Designing a minibinder for a putative plasmid stabilization protein

How do you cover an oily patch that is ringed with charges? Our target, a putative plasmid stabilization protein from Nostocales, sets leucine and phenylalanine side chains among lysines and acids. Burying the first kind is generally favorable, while burying the second without a partner is costly.

Target sequence: MWKVEYTKKFLKELADLPQDVQARIEPIVFQELESENPFDLGYLQKMKGYDDKYKIRVGDYRIGISIDKETQTLICQRVAHRKDIYRTFP

Starting binder, 69 residues in two helices joined by a loop: MSKKEELKEQRAKLQEEFDNFVINMPERIANAKGMGEGKKEIRMLEDFFVRAKKEFKKKLAELDEKIAQ

Every structure here, and every gain, loss or tie, is computed rather than measured. Swaps are made in the binder, always on the best design so far.

Does E17Y+M25Y+A32W make the binder stickier? In its first helix, Met25 rests on target Phe30, while Glu17 and Ala32 have no steady partner.

Result: No, it is predicted to be far less sticky. Tyr25 still meets target Phe30, Trp32 reaches Leu11 and Tyr17 grazes Gln31, so the contacts do not explain the loss.

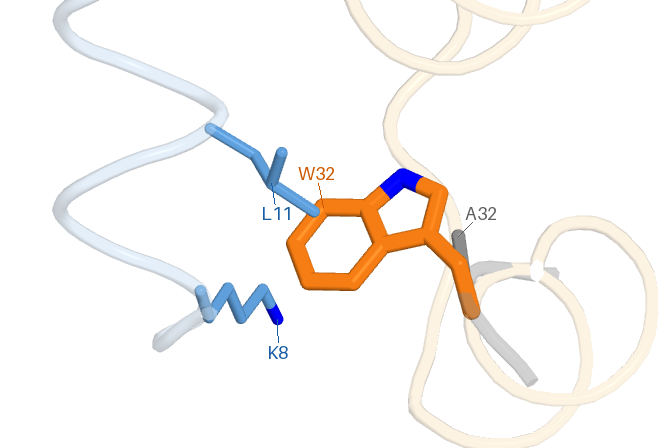
A32W near target Lys8 and Leu11, with the old side chain gray, the new one orange and target residues blue. These views use one predicted model apiece and draw its polar contacts as dashes; the text counts only contacts that most of the models share.

Is M44N+F48M worse at binding than the best design so far? In the second helix, Met44 covers target Leu14 and Ala15, and Phe48 covers Glu26, Pro27 and Phe30.

Result: Yes, predicted binding is far worse. No reliable complex emerges. A polar amide and the loss of a ring probably leave the oily patch poorly covered.

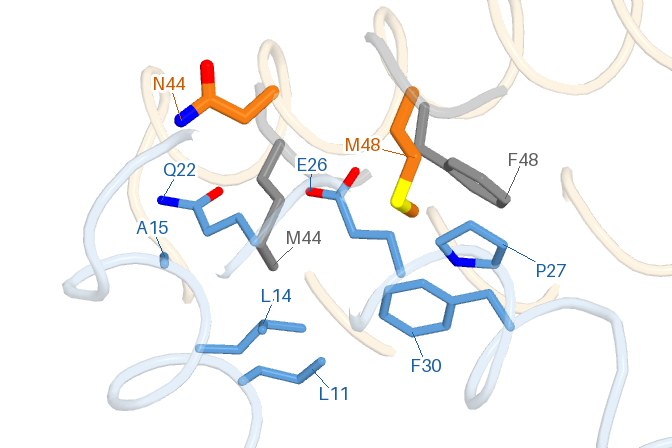
M44N+F48M overlaid on the earlier pose, near target Leu14, Ala15 and Phe30.

How does K40Y+M44V affect affinity? One turn from Met44, Lys40 lies against target Ala15, hydrogen-bonds to its backbone and forms a salt bridge with Asp16.

Result: Predicted affinity falls sharply. The binder's placement becomes uncertain. Tyrosine lacks the charge and valine the reach, and either could be responsible.

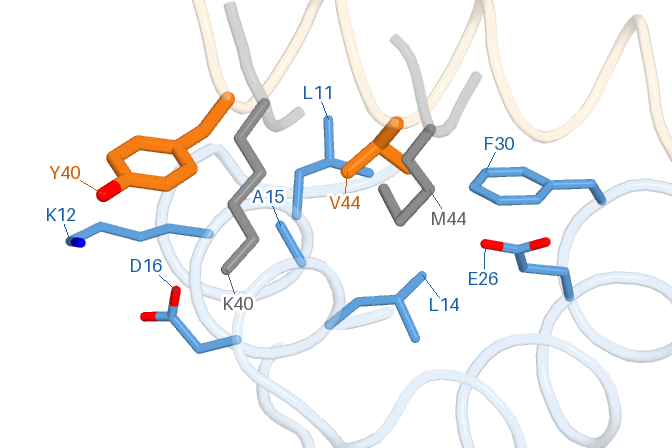
K40Y+M44V near target Leu14, Ala15 and Asp16.

Does E17W+M44F strengthen or weaken the complex? Rings replace the unengaged Glu17 and the methionine over target Leu14 and Ala15.

Result: It greatly weakens the modelled complex. No dependable arrangement is found. Perhaps position 44 needs flexibility as well as oiliness, though Trp17 may share the blame.

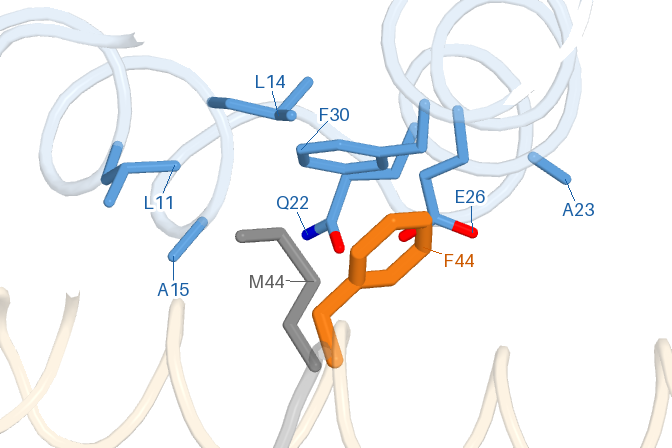
M44F overlaid on the earlier pose, near target Leu14 and Ala15.

Does N24Y+K40I cost us any binding? Asn24, in the first helix, brushes target Glu34, and Lys40 holds Ala15 and Asp16.

Result: Yes, much predicted binding is lost. The binder has no clear seat, plausibly in part because isoleucine cannot supply lysine's polar bonds.

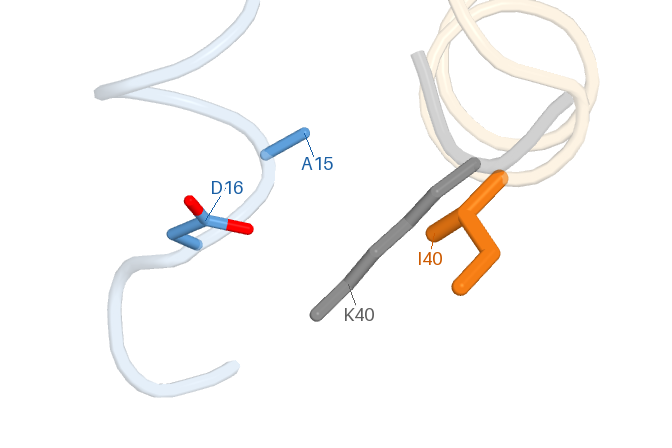
K40I overlaid on the earlier pose, near target Ala15 and Asp16.

Does M35D+G36Y make the binder stickier? Met35 ends the first helix, Gly36 lies in the loop, and both skim target Lys8.

Result: No, it is computed to be much less sticky. Asp35 still skims target Lys8 and Tyr36 leans on it, but binder Glu37 loses Lys8 and Leu11. Replacing glycine may reshape the loop.

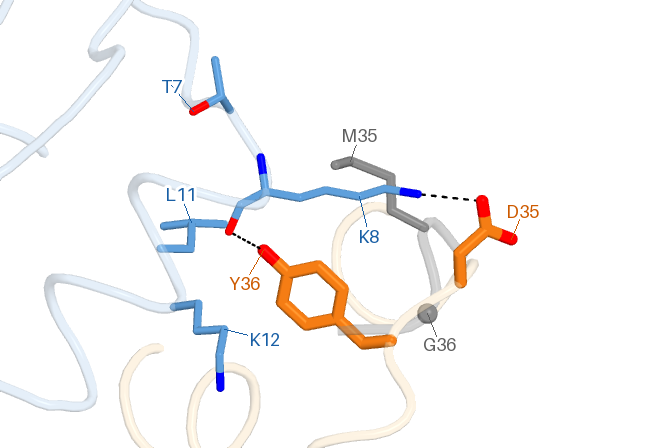
M35D+G36Y near target Lys8 and Leu11.

Is M25I+A32G+E41L worse at binding? Met25 meets target Phe30, Ala32 is unengaged, and Glu41, in the second helix, lies across target Leu11, Lys12 and Ala15.

Result: Yes, far worse in the prediction. The binding geometry is unresolved. Glycine may loosen the helix, although either contact swap could also hurt.

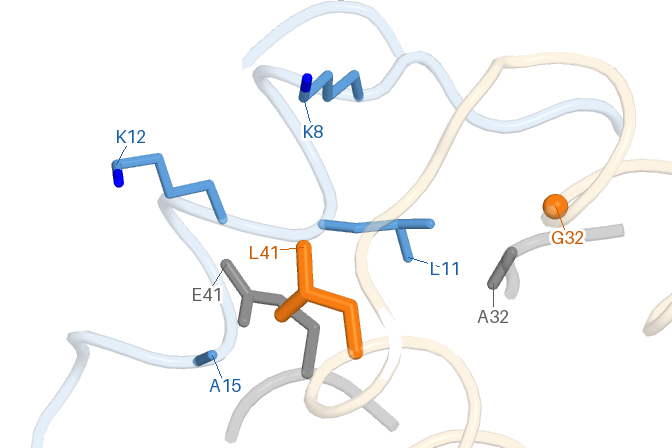
A32G+E41L near target Leu11, Lys12 and Ala15.

What does M35L+F48L+F56I do to affinity? Met35 skims target Lys8, Phe48 covers Glu26, Pro27 and Phe30, and Phe56, farther along the second helix, meets Gln31.

Result: Computed affinity drops steeply. No convincing fit appears, possibly because branched chains cannot replace two broad aromatic faces.

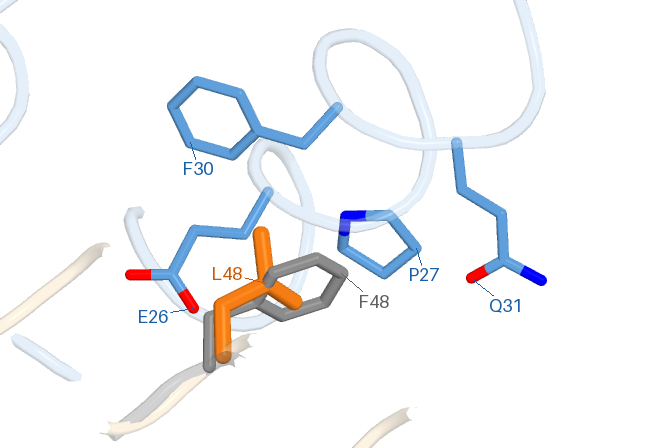
F48L overlaid on the earlier pose, near target Pro27 and Phe30.

Does M35W+F56K strengthen or weaken the complex? Again we change the binder's contacts with target Lys8 and Gln31.

Result: It is predicted to weaken it greatly. With no trustworthy structure, we can only suspect the added bulk at 35 or the lost ring at 56.

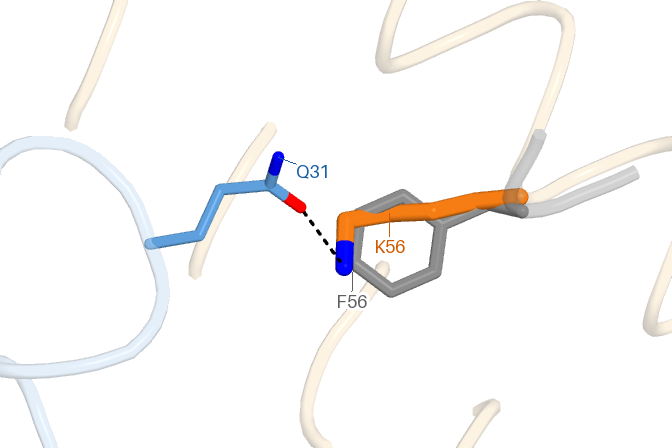
F56K near target Gln31.

Does Q10E+R28K cost us anything? In the first helix, Gln10 has no partner. Arg28 lies on target Tyr6, hydrogen-bonds to it and to the Phe30 backbone, and pairs with Glu34.

Result: No, it gains predicted binding, and both swaps are carried forward. Lys28 keeps the packing on target Tyr6 and the Glu34 salt bridge, but now hydrogen-bonds to the Val4 backbone. Glu10 stays unengaged, so lysine's fit is the likelier cause, though it is not tested alone.

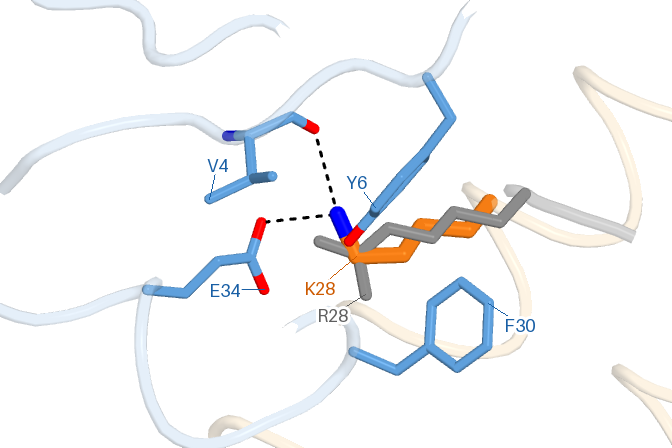
R28K near target Val4, Tyr6, Phe30 and Glu34.

Does K28F+M44K make the binder stickier? Lys28 holds target Val4, Tyr6 and Glu34, and Met44 covers Leu14 and Ala15.

Result: No, we expect it to be far less sticky. No credible pose remains. Removing a paired charge and putting another on oily surface probably suits neither site.

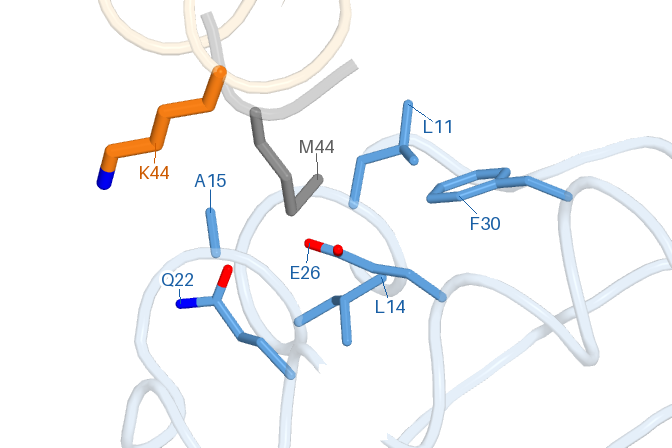
M44K overlaid on the earlier pose, near target Leu14 and Ala15.

Is E41L+A52P worse at binding? Glu41 now touches target Leu11 and Lys12, and Ala52 just reaches Gln31.

Result: Yes, modelled binding is much worse. The binder cannot be placed reliably. Proline likely disrupts the second helix, and losing the acid beside target Lys12 may add to the damage.

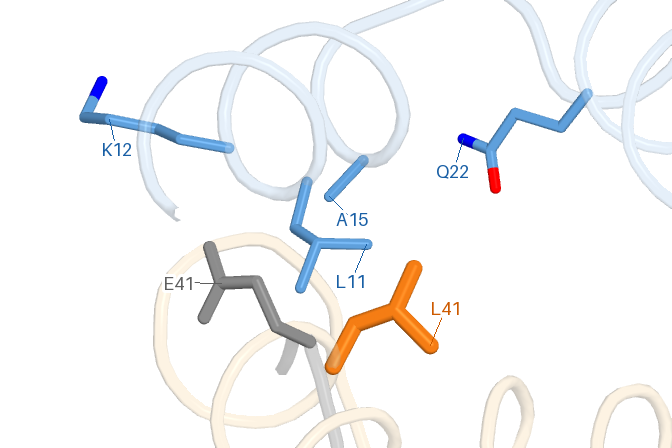
E41L near target Leu11 and Lys12.

How does K28A+E37D affect affinity? Lys28 engages target Val4, Tyr6 and Glu34, while the loop's Glu37 rests on Lys8 and Leu11.

Result: Predicted affinity decreases greatly. The interface is left uncertain. Both side chains are shorter and may no longer reach their partners.

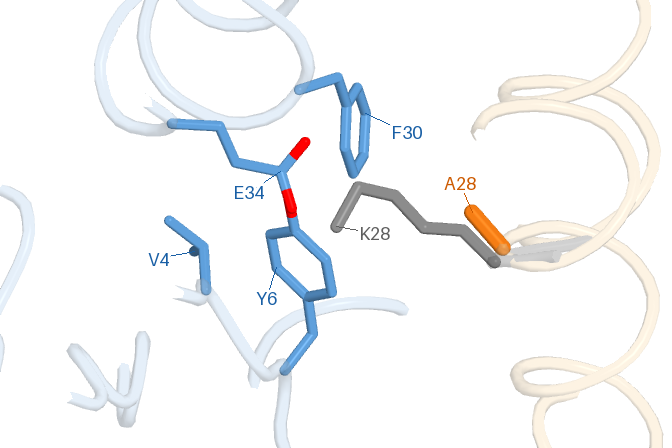
K28A overlaid on the earlier pose, near target Val4, Tyr6 and Glu34.

Does K13R+L45M strengthen or weaken the complex? Lys13, in the first helix, has no steady contact, and Leu45, in the second, touches target Phe30.

Result: It strengthens the modelled complex, and both swaps stay. Arg13 remains unengaged, while Met45 spans target Leu11 and Phe30. Its longer, flexible chain plausibly fills the space between them.

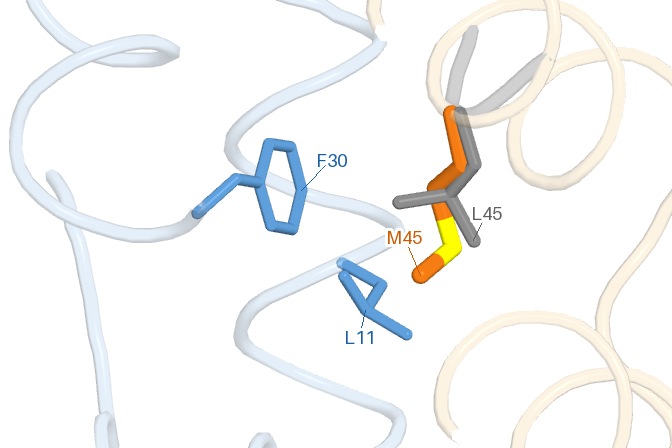
L45M near target Leu11 and Phe30.

Does M25F+E41L cost us any binding? Met25 sits on target Phe30, and Glu41 on Leu11, Lys12 and Ala15.

Result: Yes, the predicted loss is large. Phe25 keeps target Phe30, but Leu41 loses Lys12. Binder Met44 trades target Ala15 for Gln22, Glu26 and Phe30, and binder Lys40 loses its Ala15 packing and Asp16 salt bridge. The second helix may have shifted.

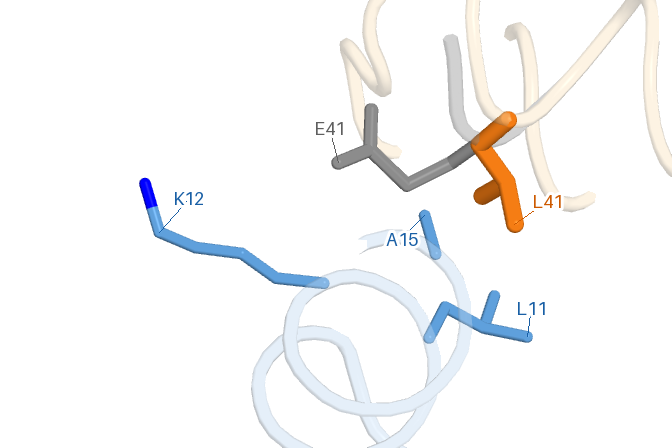
E41L near target Leu11, Lys12 and Ala15.

Does K3R+N31T make the binder stickier? Neither first-helix residue steadily touches the target.

Result: No, it is predicted to be about equally sticky, and neither swap is kept. Binder Met44 picks up target Gln22, but the new residues remain unengaged, which probably explains the tie.

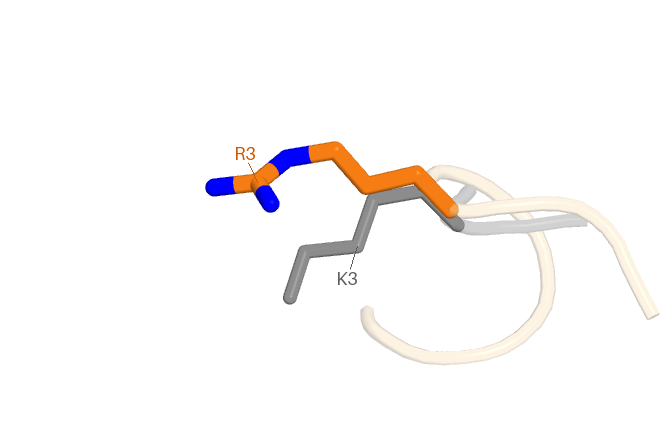
K3R, with no target residue close enough to draw.

Is E16R+I23V+E37V worse at binding? Glu16 and Ile23, in the first helix, have no partners, and Glu37 rests on target Lys8 and Leu11.

Result: No, predicted binding is better, and all three swaps stay. Of these, only Val37 contacts the target, still at Lys8 and Leu11, while binder Met44 gains Gln22 and Phe30. Valine may suit those hydrocarbon surfaces better than an acid does, though the other swaps could contribute.

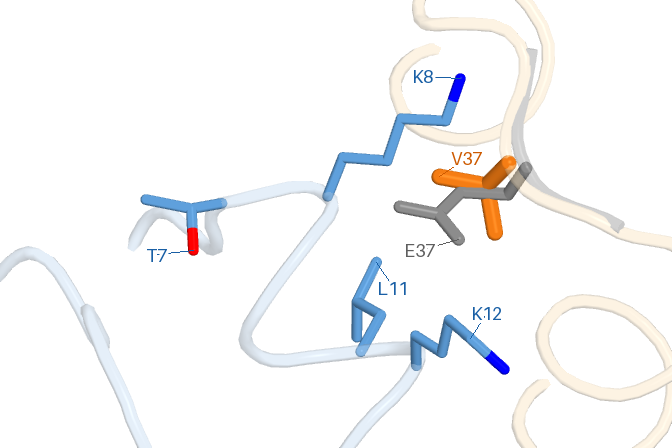
E37V near target Lys8 and Leu11.

What does N20A+E27K do to affinity? In the first helix, Asn20 grazes target Met1, and Glu27 is unengaged.

Result: Predicted affinity shows no discernible change, and the swaps are left behind. Neither new residue has a steady partner, suggesting that the touch on target Met1 matters little.

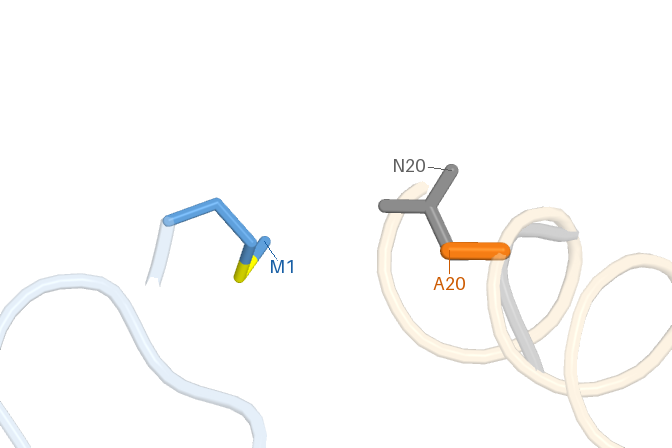
N20A near target Met1.

The best design overall carries Q10E+K13R+E16R+I23V+R28K+E37V+L45M. It is predicted to bind far better than the start, with a confidently modelled interface.

Final sequence: MSKKEELKEERARLQREFDNFVVNMPEKIANAKGMGVGKKEIRMMEDFFVRAKKEFKKKLAELDEKIAQ

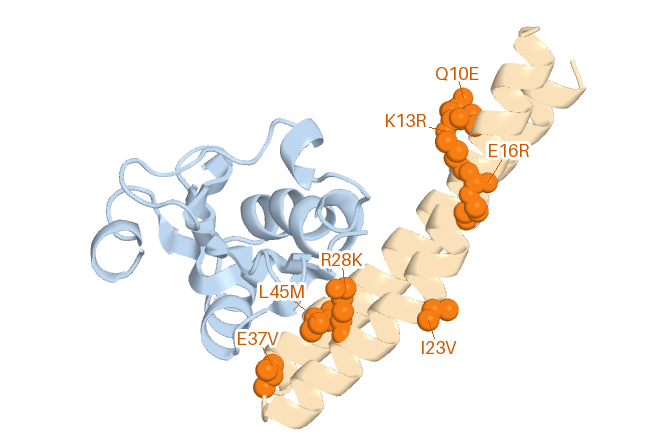
The final complex, with the target pale blue, the binder pale orange and the changed side chains as orange spheres.

So what does this target want? The predictions favor a nonpolar center: binder Met25, Met44, Met45 and Phe48 around target Phe30, with Met44 extending to Leu14 and Ala15, and Met45 to Leu11. Binder Phe21 and Phe56 lay rings against target Gln31. In the loop, they favor a compact, oily Val37 beside Gly36, whose backbone hydrogen-bonds to target Lys8.

Around the rim, they favor complementary charges: binder Lys28 with target Glu34, Lys40 with Asp16, Arg51 with Glu26, and Glu41 lying against Lys12.

They disfavor variants that remove the charges at binder positions 28, 40 or 41, replace Met25 or Met44, drop the rings at 48 or 56, crowd the loop, or put glycine or proline into a helix. Because the swaps all come in groups, each warning is an inference about a single position.